User: The target is a NIF system FeS cluster assembly NifU N-terminal domain-containing protein: MNYGSGVEKWVSKAHARKELDRVDGCFEGVNPVCGDSLRFEVKITEGRITGLRWKGYGCPPTLAAAEIITTLAEEKKITELSDITFERIFSELPNLPETSRHAVELALEVFQKAIGNILEGRHCAVTKNLGKLQ

The starting design is an 88-residue minibinder: SNYSYEEPFRAMVGGFQGPEDLTPEEVRRLIEFVRRRLERVKDKDPEIAERIRELIRELEENPDLSPEEIMRIFAEIFKLLMELEALQ

Computed backbone of the complex, before any changes:
């Protein structure tokens, strides 16, 4: 159960956020292989993320990755999210075991799909097969 | 001192303010999560796996459990699940 000091740091920082008064995009993903799940809800005001909250069930690295993404993405313009990459998130998690890499991938994919729903004008979606090849 | 049940829950569940966030819908999601994880590791120790199933059944068969009682049951489930996943 040693995921490294980065995971411990970010899990301890993780906190519940208040329910958003408007959700402009959301996505809930479930990885059928590992069983982790995560959902993001996003509010956009004048092209910026002004509300971002998540709920998740998984191993500590999944929770840490979600909080990292939230911290990096809050208040950014929706058009300026390209630097929120696997590598950027991974840099906050020193000594993360290789077996936990999928947790970062899940969190990023769910976030990207929530943003994609906004960009494409779609309503919130839920999938049970997040993490499988397209 | 507060870590006997709360720590296992918080190790696997994030974004919750507290027991009041354990709506019936959220409990259903958590049960589904536990079932998905258990399916991967149930053969490592069938007795632990059965204990986890008993706790799930307690959640499903007792609709008048308080949110605090529900959180305590999930904390025990998560403790057992983490033990099961750590086995060789």
């Amino acid at each position: 159960m040693n995921y490294g000091s980065g995971v411990e740091k970010w899990v301890s920082k993780a906190h519940a956020r208040k329910e958003l008064d408007r959700v402009d995009g959301c996505f809930e993903g479930v990885n059928p292989v590992c069983g982790d799940s995560l959902r993001f809800e996003v509010k956009i005001t004048e092209g910026r993320i002004t509300g971002l909250r998540w709920k998740g069930y998984g191993c500590p690295p999944t929770l840490a990755a979600a909080e990292i993404i939230t911290t990096l993405a809050e208040e950014k313009k929706i058009t300026e999210l390209s630097d929120i990459t696997f590598e950027r998130i991974f840099s906050e998690l020193p000594n993360l075991p290789e077996t936990s890499r999928h947790a970062v991938e899940l969190a990023l994919e769910v976030f990207q799909k929530a943003i994609g729903n906004i960009l494409e004008g779609r309503h919130c979606a839920v999938t049970k097969n997040l993490g499988k090849l397209q | 001192s507060n870590y006997s049940y709360e720590e296992p829950f918080r190790a696997m569940v994030g974004g919750f303010q507290g027991p009041e966030d354990l709506t019936p819908e959220e409990v259903r999601r958590l049960i589904e999560f536990v079932r998905r994880r258990l399916e991967r590791v149930k053969d490592k120790d069938p007795e632990i796996a059965e204990r986890i199933r008993e706790l799930i059944r307690e959640l499903e068969e007792n609709p008048d459990l308080s949110p605090e009682e529900i959180m305590r049951i999930f904390a025990e489930i998560f403790k057992l699940l983490m033990e099961l996943e750590a086995l060789q």

Where does it sit?

Reply: It covers the target's strand from W54 to Y57 and the loop around C34. Binder M12 and G14 form backbone hydrogen bonds with target G58 and G56, while the binder's second helix lies over target Y57 and G35. The complexes are predicted, and every effect on binding is computed from them rather than measured.

User: What does L30I do in that second helix?

Reply: It comes out level with the start in the prediction. Leucine and isoleucine both rest against target Y57, so either hydrophobic shape seems to serve. L30 stays.

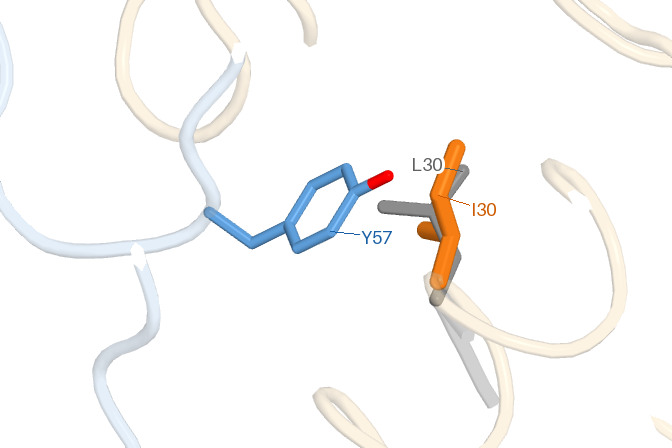
L30I beside target Y57, with the old side chain gray, the new one orange and the target blue. The close-ups each come from a single predicted structure, whose polar contacts are dashed; some don't hold up in repeat predictions, and the text doesn't count them.

User: And R36I, further along?

Reply: This variant comes out ahead and becomes the best design so far. Arginine touches target V30 and hydrogen-bonds to the G35 backbone, whereas isoleucine simply lies against G35. Those contacts don't explain the gain.

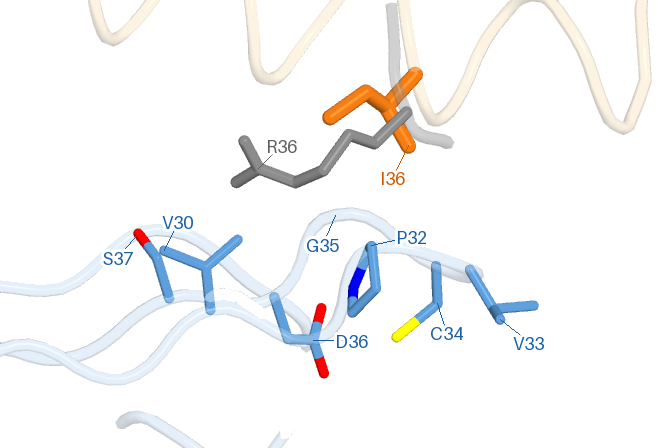
R36I with target V30 and the stretch from P32 to S37.

User: What about M12Y in the first helix?

Reply: The prediction is about even, so methionine stays. Both residues bond to target G58 through the backbone, which needs no particular side chain.

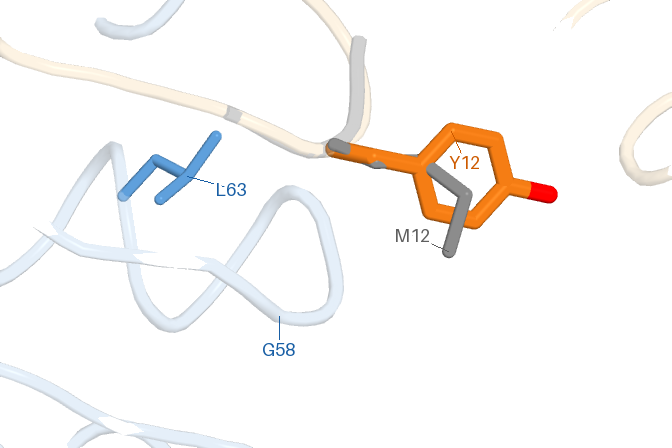
M12Y near target G58 and L63.

User: How does E26L fare?

Reply: It comes out far ahead, making E26L/R36I the best design so far. In the second helix, glutamate forms a salt bridge with target R39 and a hydrogen bond with Y57. Leucine trades these for nonpolar contact with Y57, and covering that ring may be worth more than holding a charge beside it.

Elsewhere, binder R29 leaves target R39, possibly easing repulsion between positive charges. Binder R37 regains a bond to the target's C34 backbone, and binder F16 loses touch with Y57.

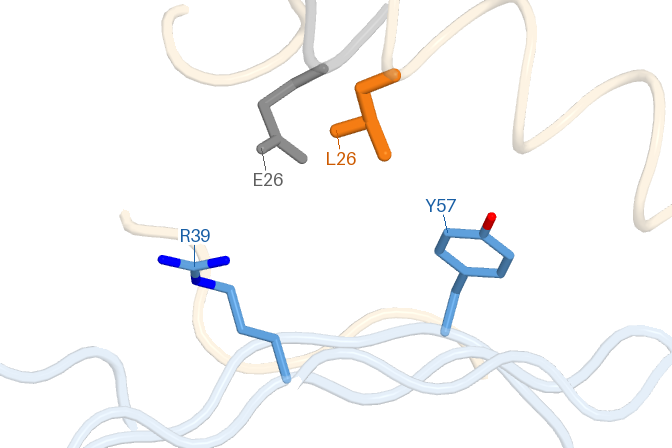
E26L with target R39 and Y57.

User: And M12Y on this new background?

Reply: Here it falls behind and is dropped. The backbone bond to target G58 persists, and binder R40 even gains a bond to the target's V33 backbone, so the contacts leave the setback unexplained.

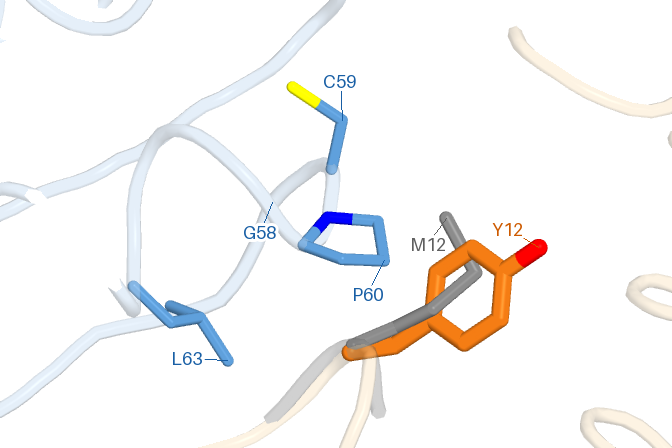
M12Y among target G58, C59, P60 and L63.

User: What happens with R40M?

Reply: It makes little difference, and R40 stays. This second-helix arginine only grazes target V33, and methionine just brushes V33 and C34, suggesting a peripheral position.

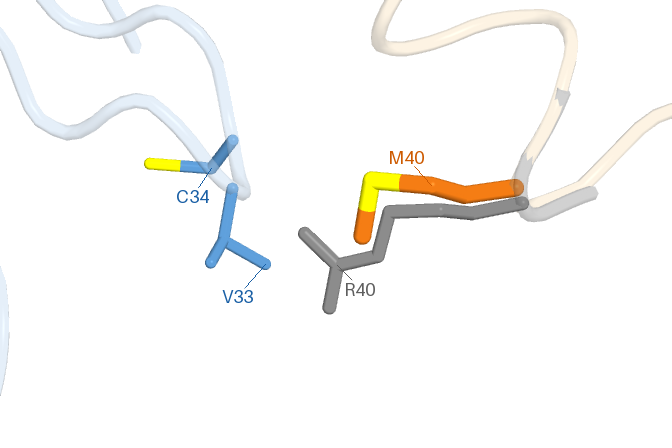
R40M next to target V33 and C34.

User: What about G15P, in the loop after the first helix?

Reply: The prediction puts it behind. Glycine skims target A16, W54 and K55. Proline presses against H15, A16 and W54, while binder F16 loses contact with target K55. The loop may need glycine's small size or flexibility, and G15 is kept.

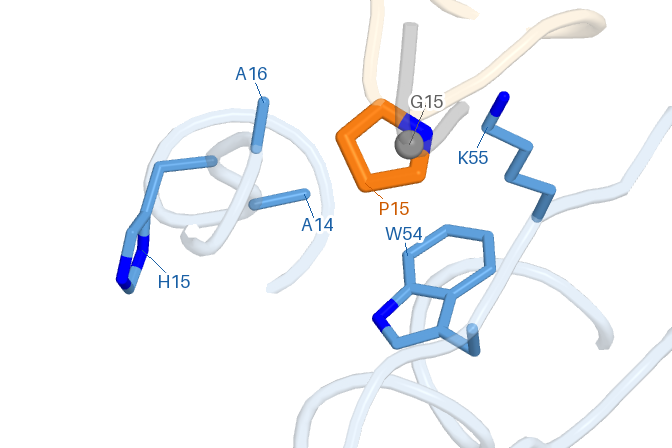
G15P with target H15, A16, W54 and K55.

User: And Q17E in the same loop?

Reply: It finishes level, so Q17 remains. Both side chains lean on target A16, and the added negative charge finds no salt bridge.

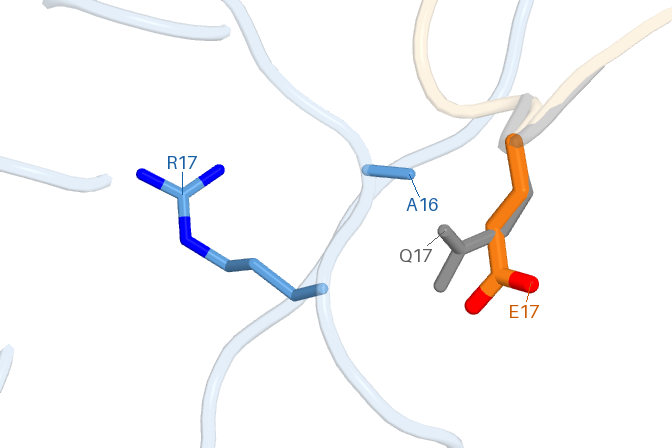
Q17E beside target A16 and R17.

User: Back in the second helix, what does R29V do?

Reply: It roughly ties with the best design so far and isn't adopted. Valine gives up arginine's salt bridge to target E28, keeps contact with Y57 and reaches N129, while binder L26 slips off Y57. The salt bridge seems dispensable, or the new contact offsets the losses.

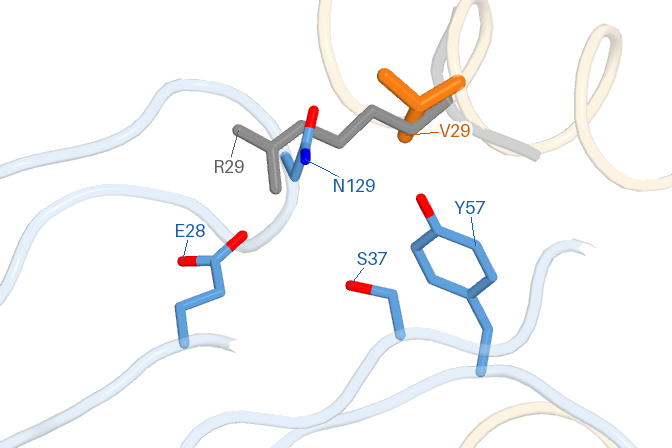
R29V with target E28, S37, Y57 and N129.

User: What if I36R restores the original arginine?

Reply: The two come out about even, and I36 stays. Isoleucine touches target C34 and G35, arginine only G35, and binder R37 loses its bond to the C34 backbone. Isoleucine's earlier advantage apparently depends on context, since it doesn't show with L26 present.

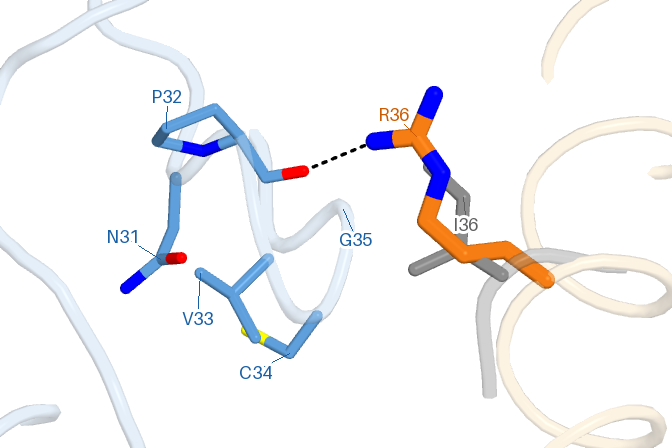
I36R along target N31 to G35.

User: And its neighbour, R37K?

Reply: The prediction hardly moves, so R37 is retained. Lysine keeps the salt bridge to target D36 and the bond to the C34 backbone, and also nestles against C34, though binder F16 loses target K55. Either positive side chain seems to suit this spot.

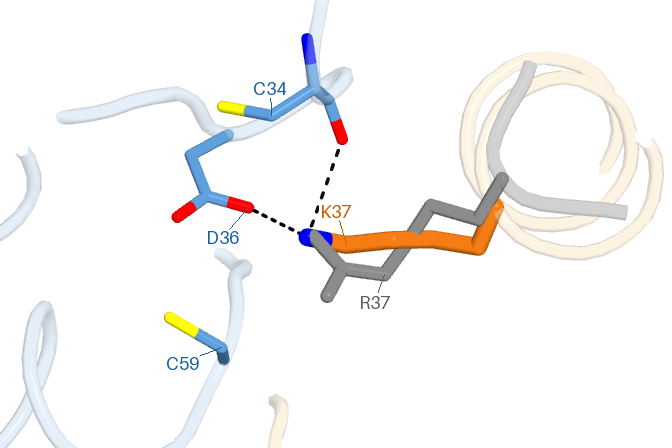
R37K with target C34, D36 and C59.

User: How does G15F do?

Reply: It comes out far behind. Where glycine makes only glancing contact, phenylalanine reaches target K18, E19 and K55. Binder R10 gains contact with target H15, but binder F16 and Q17 lose target K55 and A16. As with proline, a larger residue seems to unsettle the loop, so glycine stays.

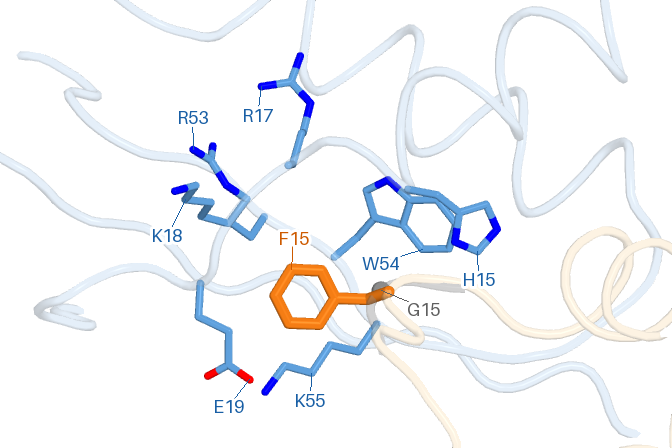
G15F among target H15, K18, E19 and K55.

User: What about G14Q, one place earlier in the loop?

Reply: This mutation lands behind and isn't kept. Glutamine preserves glycine's backbone bond to target G56, touches W54 and L63, and bonds to the V11 backbone. Binder R10 also gains a bond to target A14. Added contacts don't account for a loss, though fitting a side chain here may strain the loop.

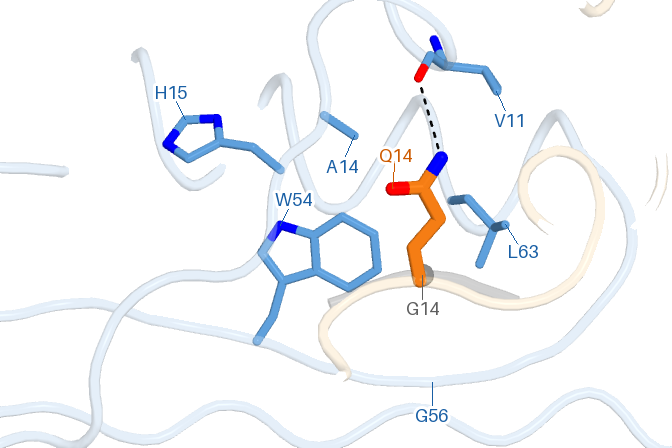
G14Q with target V11, W54, G56 and L63.

User: And G14H?

Reply: The prediction places it far behind, so G14 stays. Histidine keeps the bond to target G56, meets A14, H15, W54 and L63, and bonds to the H15 backbone. Meanwhile binder F16 loses target K55, binder R37 loses its bond to target C34, and binder Q17 shifts from target A16 to R17. A rigid ring may be harder to accommodate than glutamine.

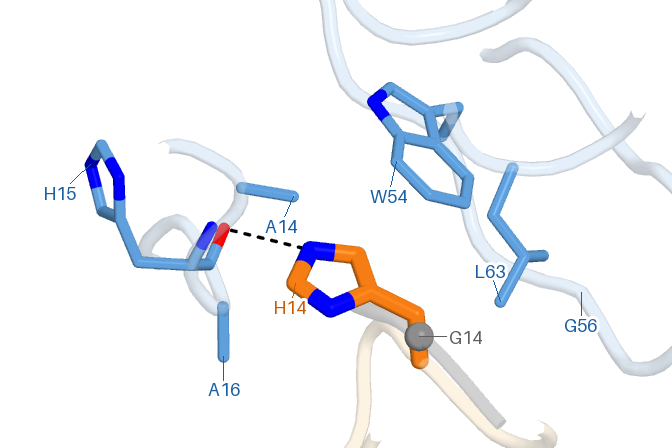
G14H with target A14, H15, W54, G56 and L63.

User: What does Y3R do near the binder's N-terminus?

Reply: It comes out level and isn't carried forward. The tyrosine lies against the target's own M1, N2 and Y3, while arginine finds no lasting partner, so that contact probably contributes little.

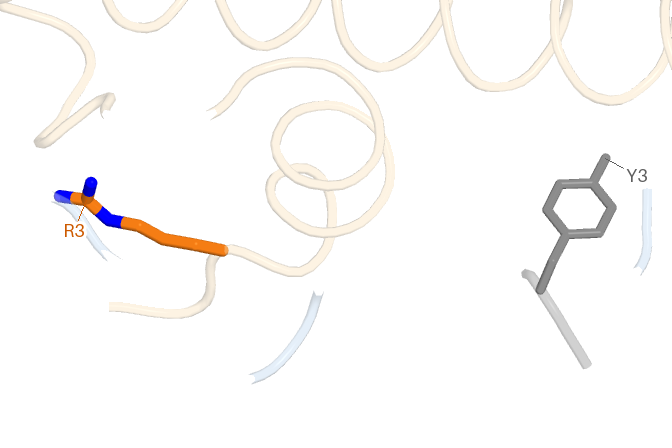
Y3R, with the old binder laid onto the new pose.

User: And S1T?

Reply: There is no real change, and serine stays. Neither residue holds a contact with the target. Binder R40 gains a bond to the target's V33 backbone, and binder F16 loses target K55.

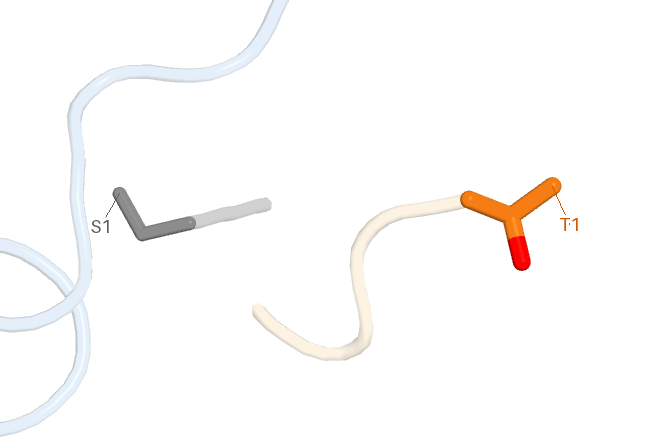
S1T, with the old binder overlaid on the new pose.

User: Which design is best overall?

Reply: E26L/R36I, which comes out far ahead of the start and has a confidently predicted interface: SNYSYEEPFRAMVGGFQGPEDLTPELVRRLIEFVRIRLERVKDKDPEIAERIRELIRELEENPDLSPEEIMRIFAEIFKLLMELEALQ

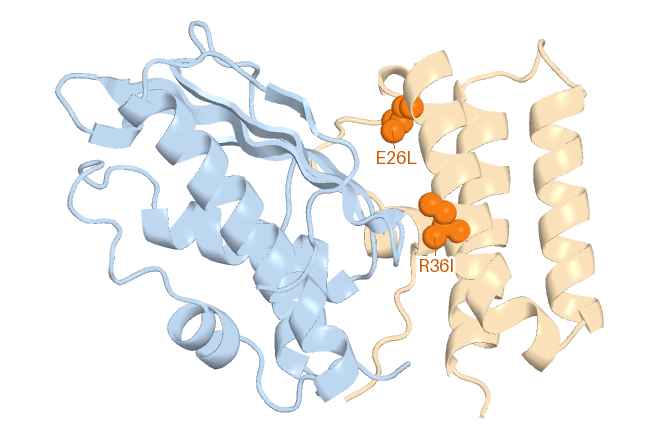
The final complex, with the target pale blue, the binder pale orange and the E26L/R36I side chains as orange spheres.

User: So what does this target want from a binder?

Reply: The predictions favor nonpolar cover for target Y57, supplied by binder V13, L26, L30 and F33, with R29 alongside. Leucine in place of glutamate at 26 brings the largest gain, while 30 tolerates isoleucine and 29 valine. Near target C34 and D36, arginine or lysine at binder 37 supplies a hydrogen bond and a salt bridge. Isoleucine suits 36, although arginine does about as well once L26 is present.

They also favor backbone pairing of binder 12 and 14 with target G58 and G56, with methionine a safer choice than tyrosine at 12. Keep glycine at binder 14 and 15, and avoid bulk or proline there: every replacement tried comes out behind, despite making new contacts.